Researcher: A phenylalanine at the end of a helix stands out on our target, the alcohol dehydrogenase-like C-terminal domain-containing protein from Aspergillaceae. We have a 73-residue minibinder against it.

The target is: MGHCLKPRNVATDAVKTSYHAATRRAKVKPGQVAFLFDLGGLGFNALQIVLYRGARVIASDVRAELLDQGAQFGVPREDIVPAGKSVCDFVRERRLQGRIDTTLDFVGMHQTFQDAQHIIRRGGKLLCVGTLDEQNRVDMKIGIQKRLKIVF

The starting binder is: QYRALLKGFPPDDATEEEAEEYGKALFLGYDRVIEKAEASGDEDALRALREQLGEHVDVDAFEEARRRLREAQ

Modelled complex:
């Protein structure tokens, strides 16, 4: 009988991160509007939790298949940023300025961090879940001006 | 109890209430989507959904829970 170690369950790590992001860190509440960047494994799990809590999800991803999945699981098509569409343009055109309470960024790129700061309401909570690369520097000018709660 | 469906969840520090909430959220979301795929006869969609679900839950336990829900109306 040999020693057999089971591989670590990567789905468990993703579920932990998604749950904590949507619940303990973002503290999403019924009636709130949450904008999610990236509907991969982390973001998709968070989407389900946010919707279950009775909050509105607005979602962005460059992959049309994942946007379709978001719609399938309950995000209205009008709340899905079309693939390739600028997030800031979408928010402006839909007159969503001031109406986004929380952003959950599962990408962690400079551009998604800047987009989140621009689209979120004053005093909103900006959650950074994705890993920062070397080019992602915290530029907090807008965050300070809007009195954002930025959570890593 | 919905937490019993989950593989390797919750995190060590999750409460039973948190685990139940996540299990219920996952169950209801997948139940609704799988039911629609079943009604449309989209077997490719069903296979993909069950594969994706199987990363998080015991699929046999999930289907049993779905059957009991339908029986309770």
């Amino acid at each position: 009988m040999g020693h057999c170690l089971k591989p670590r369950n990567v789905a468990t790590d993703a579920v932990k991160t998604s749950y904590h992001a949507a619940t303990r860190r973002a503290k999403v509440k019924p009636g709130q509007v949450a904008f999610l960047f990236d509907l991969g494994g982390l973001g998709f799990n968070a989407l389900q939790i946010v919707l279950y809590r009775g909050a509105r999800v607005i979602a962005s991803d460059v992959r049309a298949e994942l946007l379709d999945q978001g719609a399938q699981f309950g995000v209205p098509r009008e709340d899905i940023v079309p693939a390739g569409k600028s997030v800031c343009d979408f928010v402006r055109e839909r007159r969503l300025q001031g109406r986004i309470d929380t952003t959950l960024d599962f990408v962690g790129m400079h551009q998604t961090f800047q987009d989140a700061q621009h689209i979120i309401r004053r005093g909103g909570k900006l959650l950074c879940v994705g890993t920062l690369d070397e080019q992602n520097r915290v530029d907090m000018k807008i965050g300070i001006q809007k009195r954002l709660k930025i959570v890593f | 109890q919905y937490r019993a469906l989950l593989k390797g969840f919750p995190p060590d520090d999750a409460t039973e209430e948190e685990a139940e909430e996540y299990g219920k959220a996952l169950f209801l979301g997948y139940d609704r989507v799988i039911e629609k795929a079943e009604a449309s006869g989209d077997e490719d969609a069903l296979r993909a959904l069950r594969e994706q679900l199987g990363e998080h839950v015991d699929v046999d336990a999930f289907e049993e829970a779905r059957r009991r829900l339908r029986e309770a109306q």

Modeller: That residue is the target's Phe73. The binder's first helix runs past it and the target's Tyr52 and Tyr19, while a binder loop approaches the target's Lys16 and Arg24. Every structure and outcome here is computed, with no assay behind it.

Researcher: What would you expect from the binder swap Tyr30His?

Modeller: Roughly unchanged predicted binding, so tyrosine stays. Both rings, on the first helix, rest against the target's Phe73. Histidine also reaches the target's Phe44 and hydrogen bonds to Gln48, without evident benefit.

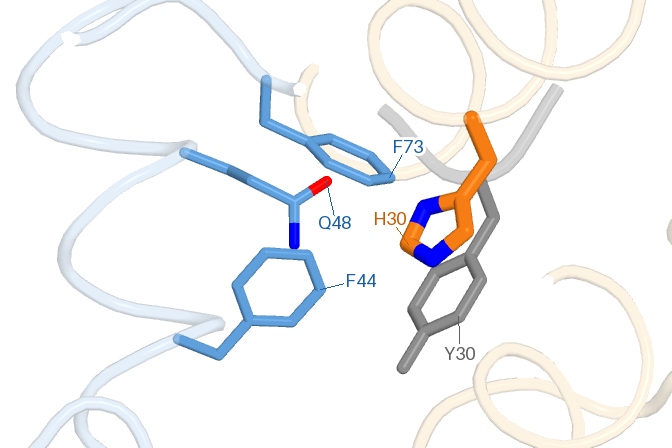
Tyr30His beside the target's Phe44, Gln48 and Phe73, with the old side chain gray, the new one orange and target residues blue. Throughout, dashed lines are the polar contacts of just the one model drawn; a bond that most other predictions lack is treated as absent in the text.

Researcher: Does Gly29Ser, next door, gain affinity?

Modeller: Yes, predicted affinity improves greatly, and the swap is kept. Glycine only grazes the target's Gln48 and Phe73. Serine fits against both and hydrogen bonds to Gln48, probably filling a small gap. The binder's Gln52 loses its hydrogen bond to the target's Gln69.

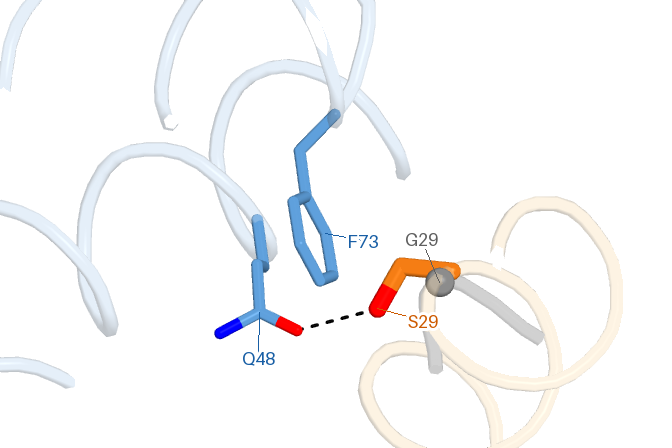
Gly29Ser with the target's Gln48 and Phe73.

Researcher: How does Glu18Arg fare against the best design so far?

Modeller: Far worse in the predictions. Glutamate, on the first helix, lies against the target's Tyr19 and forms a salt bridge with its Arg24. Arginine puts a positive charge beside Arg24, which likely repels it. The binder's loop also loses contacts, from Pro11 to the target's Lys16 and from Asp13 to Arg24.

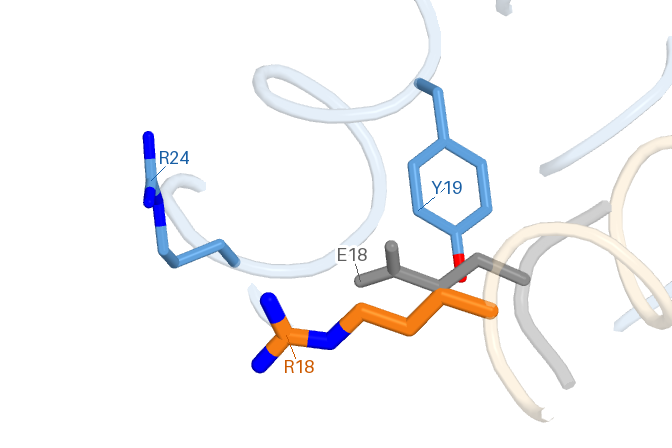
Glu18Arg with the target's Tyr19 and Arg24.

Researcher: Does Leu49Glu make the binder stick better?

Modeller: No, modelled binding is worse. Leucine reaches from the second helix to the target's Phe73, whereas glutamate hydrogen bonds to the target's Gln72. That seems a poor exchange for hydrophobic contact with the ring, and some first-helix contacts with the target's Tyr19 and Val15 go too.

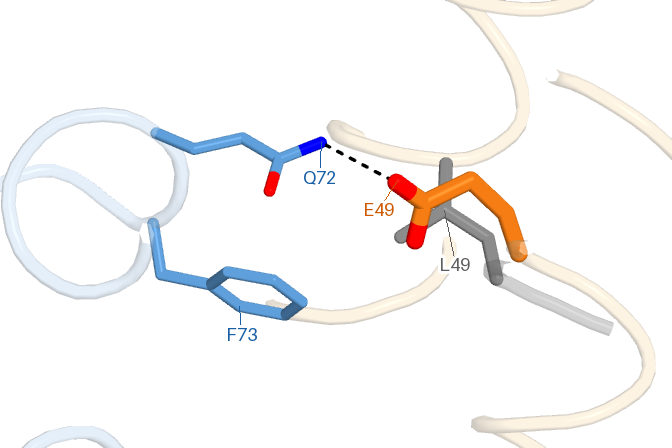
Leu49Glu with the target's Gln72 and Phe73.

Researcher: Does Ser29Lys retain less affinity than the best design so far?

Modeller: Yes, far less is predicted. Serine nestles against the target's Gln48 and Phe73, but with lysine the binder has no reliable placement, so I cannot describe new contacts. A long, charged side chain may simply not fit.

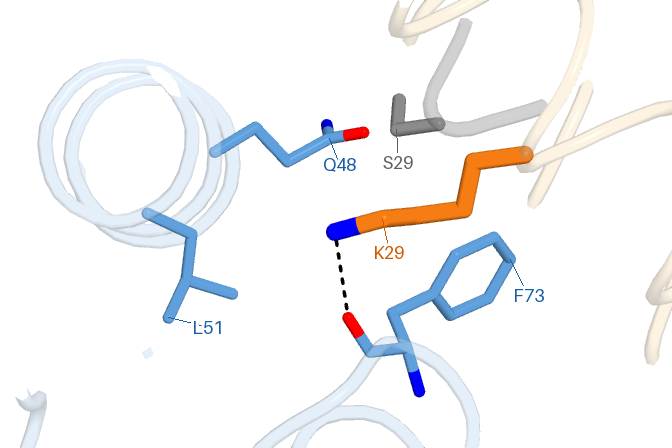
Ser29Lys with the target's Gln48, Leu51 and Phe73.

Researcher: What would you expect from Glu18His?

Modeller: Weaker binding, likely. Histidine touches the target's Arg24, but the salt bridge and the contact with its Tyr19 disappear. The binder's Pro11 and Asp13 again lose their hold on the target.

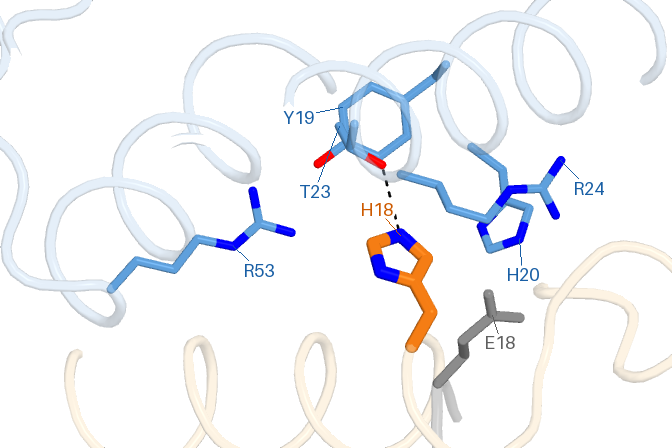
Glu18His with the target's Tyr19, His20, Thr23, Arg24 and Arg53.

Researcher: Is Glu18Val a gain in affinity?

Modeller: No, it reduces predicted affinity. Valine still meets the target's Tyr19 but cannot pair with its Arg24. The same loop contacts go, although the binder's Phe9 picks up the target's Thr12.

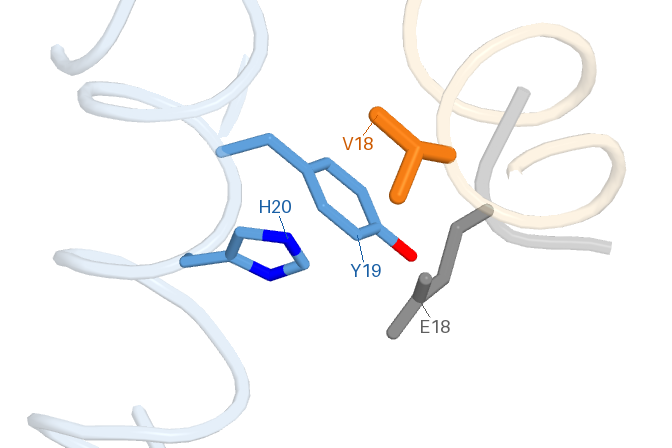
Glu18Val with the target's Tyr19 and His20, the old binder laid onto the new pose.

Researcher: How does Val33Ile fare?

Modeller: It is predicted to fare far worse. Both side chains sit on the first helix against the target's Gln72 and Phe73. Farther off, the binder's Glu21 loses its hydrogen bond to the target's Tyr19. The contacts hardly explain so large a drop, though the extra carbon might crowd a tight fit.

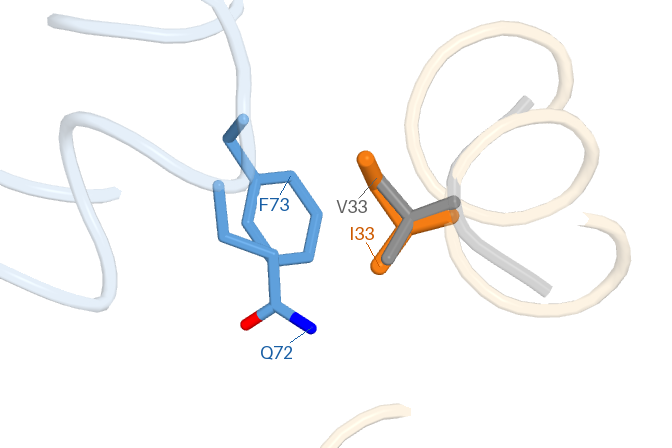
Val33Ile with the target's Gln72 and Phe73.

Researcher: Does Glu18Ile help it stick?

Modeller: No, computed binding is worse. Isoleucine lies against the target's Tyr19 and His20, with no salt bridge, and the loop contacts change as they do with valine. Extra hydrophobic surface apparently does not compensate.

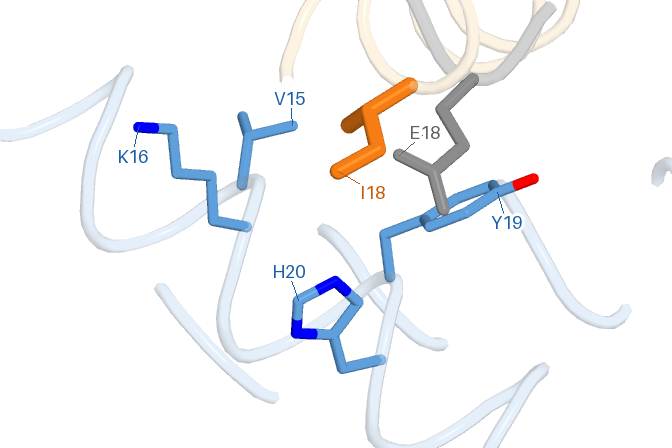
Glu18Ile with the target's Val15, Lys16, Tyr19 and His20, the old binder laid onto the new pose.

Researcher: Does Glu21Ser retain less affinity?

Modeller: Yes, less is predicted. From the first helix, glutamate hydrogen bonds to the target's Tyr19, leans on its Tyr52 and forms a salt bridge with its Arg53. Serine merely brushes Tyr52, presumably lacking both the reach and the charge.

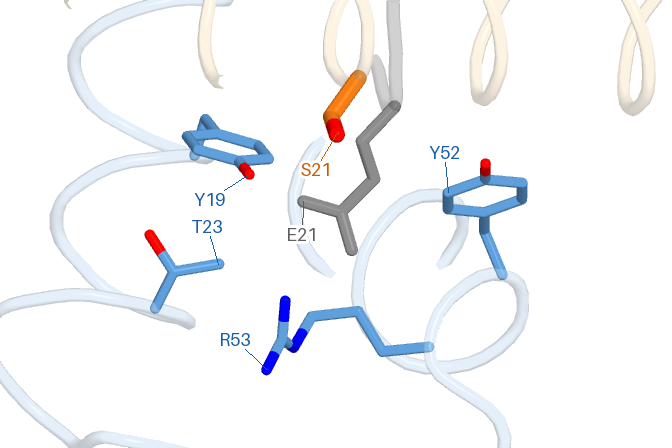
Glu21Ser with the target's Tyr19, Thr23, Tyr52 and Arg53.

Researcher: What would you expect from Glu18Tyr?

Modeller: Expect weaker binding. The ring settles against the target's Lys16 and Tyr19, while the salt bridge and the binder's Pro11 and Asp13 contacts vanish. These replacements may all unsettle the neighbouring loop, so I would not blame the missing charge alone.

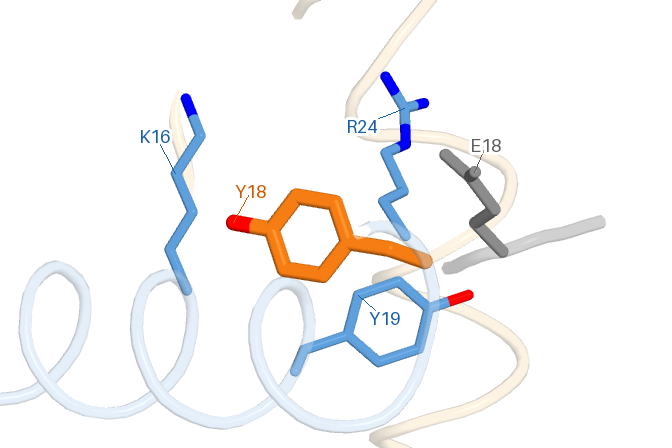
Glu18Tyr with the target's Lys16, Tyr19 and Arg24.

Researcher: Does His56Leu gain affinity?

Modeller: No, predicted affinity is about the same, and histidine stays. On the second helix it only skims the target's Val15 and Asn45, and leucine makes no lasting contact. There seems little to lose in this design.

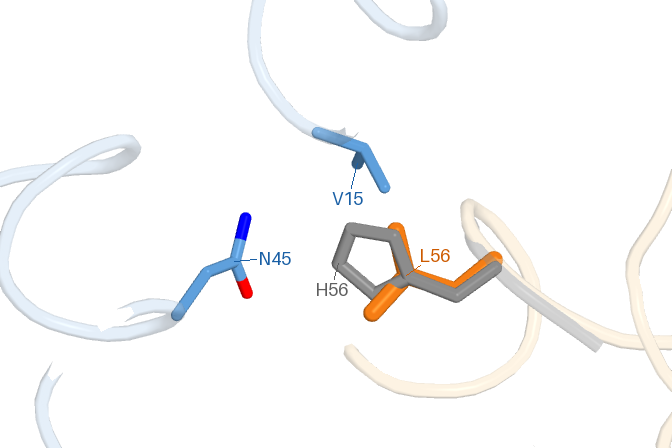
His56Leu with the target's Val15 and Asn45.

Researcher: How does Asp13Glu, in the loop, fare?

Modeller: Better in the predictions, and it is carried forward. Aspartate has a salt bridge and a backbone hydrogen bond with the target's Arg24, while glutamate only lightly touches the target's Thr12, Lys16, His20 and Arg24. The binder's Pro11 leaves Lys16, and its Gln52 regains the bond to the target's Gln69. These contacts do not clearly explain the gain, though a longer acid may suit this positively charged region.

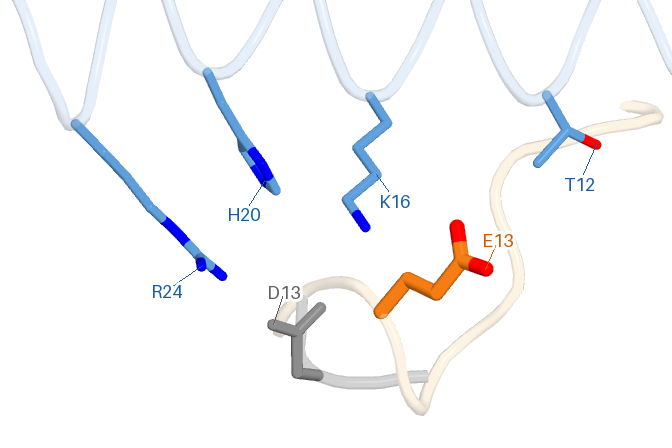
Asp13Glu with the target's Thr12, Lys16, His20 and Arg24.

Researcher: Does Gln52Met make it stick better?

Modeller: No, modelled binding stays roughly where it is, so glutamine remains. This second-helix position trades a hydrogen bond to the target's Gln69 for packing against its Phe44, Gln69 and Phe73. The two appear comparably useful.

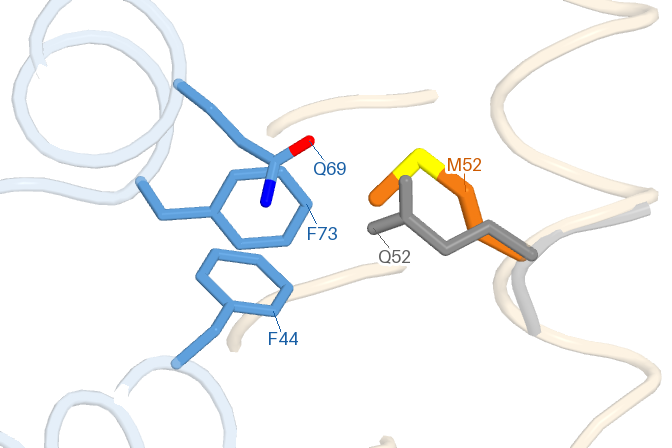
Gln52Met with the target's Phe44, Gln69 and Phe73.

Researcher: Does Lys24Tyr retain less affinity than the best design so far?

Modeller: Yes, far less is predicted. Lysine, on the first helix, lies along the target's Tyr52. With tyrosine the binder shifts, the new ring meets the target's Pro7, and the bond to the target's Gln69 breaks. A flexible chain probably fits beside Tyr52 better than a rigid ring.

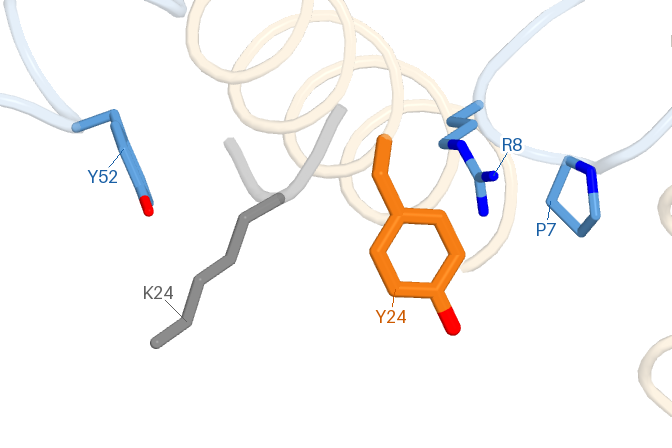
Lys24Tyr with the target's Pro7, Arg8 and Tyr52.

Researcher: What would you expect from Leu49Lys?

Modeller: Weaker binding, likely. Lysine gives up the target's Phe73 to hydrogen bond with its Gln72, and the binder's Val33 loses contact with Gln72. Both charges now show the same pattern, suggesting that leucine's hydrophobic contact is what matters.

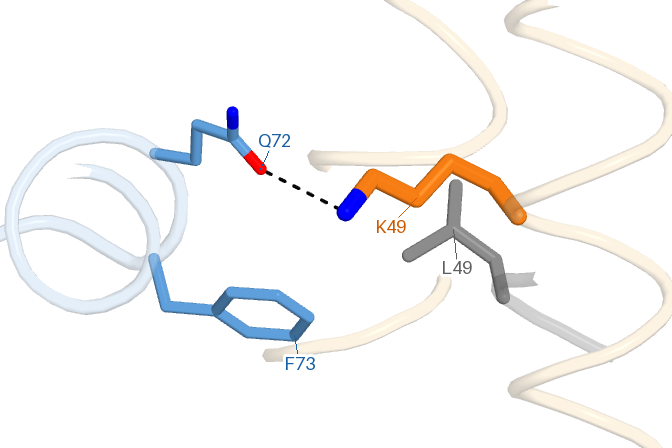
Leu49Lys with the target's Gln72 and Phe73.

Researcher: Is Tyr30Arg a gain in affinity?

Modeller: No, predicted affinity falls sharply. Arginine leaves the target's Phe73 and hydrogen bonds to its Asn45 and Gln48. Packing rearranges along the helix, with the binder's Leu26 gaining contacts and Leu28 losing the target's Tyr52. Since histidine is tolerated, a ring against Phe73 seems important.

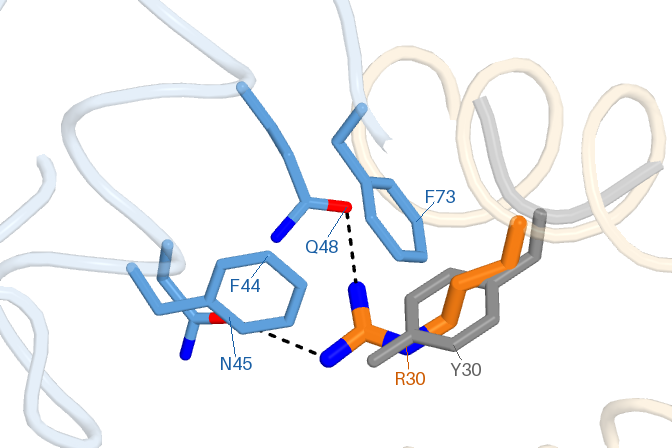
Tyr30Arg with the target's Phe44, Asn45, Gln48 and Phe73.

Researcher: How does Tyr22Ile fare?

Modeller: It is predicted to fare better, and it is kept. This first-helix tyrosine touches the target's Val15, Tyr19 and Ile49, while isoleucine touches only Tyr19. However, the binder's Glu18 gains a hydrogen bond to the target's His20. The binder's Phe9 meets the target's Thr12, and Lys7 takes over from Gly8 in a backbone hydrogen bond to that threonine. The smaller side chain may let its neighbours settle more comfortably.

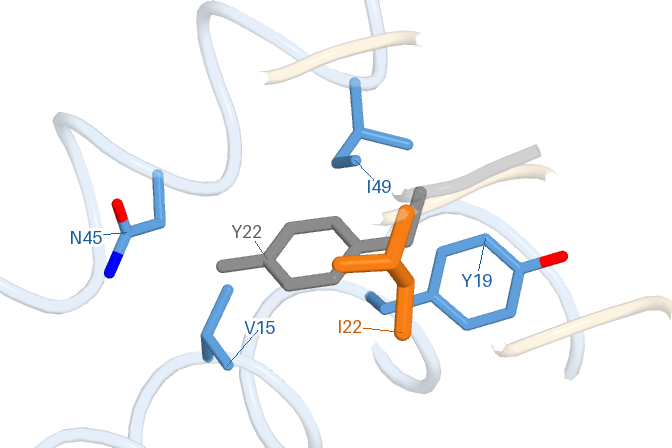
Tyr22Ile with the target's Val15, Tyr19, Asn45 and Ile49.

Researcher: Does Glu18Ala make it stick better?

Modeller: No, predicted binding is about level, and glutamate stays. Alanine keeps contact with the target's Tyr19 but loses the bonds to its His20 and Arg24, so these look dispensable here. The earlier replacements may suffer from size or shape, although they are in a binder without Glu13 and Ile22, which clouds the comparison.

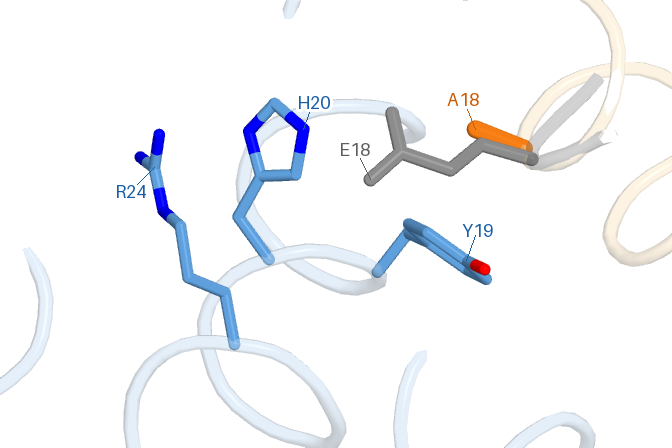
Glu18Ala with the target's Tyr19, His20 and Arg24.

Researcher: Which design is best overall?

Modeller: The one carrying Gly29Ser, Asp13Glu and Tyr22Ile. It is predicted to bind far better than the start, with a confidently modelled interface. In it, the binder's Glu13 forms salt bridges with the target's Arg8 and Lys16, and the binder's His56 hydrogen bonds to the target's Asn45 and the backbone of Ala11.

Its sequence is: QYRALLKGFPPDEATEEEAEEIGKALFLSYDRVIEKAEASGDEDALRALREQLGEHVDVDAFEEARRRLREAQ

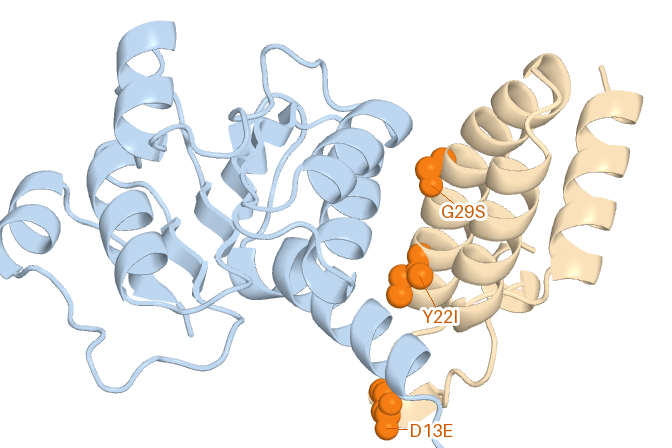
The whole final complex, with the target pale blue, the binder pale orange and side chains that differ from the start as orange spheres.

Researcher: So what does this target want from a binder?

Modeller: Around the target's Phe73, the predictions favor a close, mostly uncharged fit from the binder: a small serine at 29 bonding to the target's Gln48, a ring at 30, valine at 33 and leucine at 49. Along the target's Tyr19, Tyr52 and Arg53, they favor the binder's Glu21, a flexible lysine at 24 and isoleucine over tyrosine at 22. Near the target's positive charges, they favor glutamate at binder position 13, and glutamate or alanine at 18. Binder positions 52 and 56 look more forgiving.

They disfavor charged replacements at 29, 30 and 49, extra bulk at 24 and 33, shortening Glu21, and positive, branched or ring-bearing side chains at 18.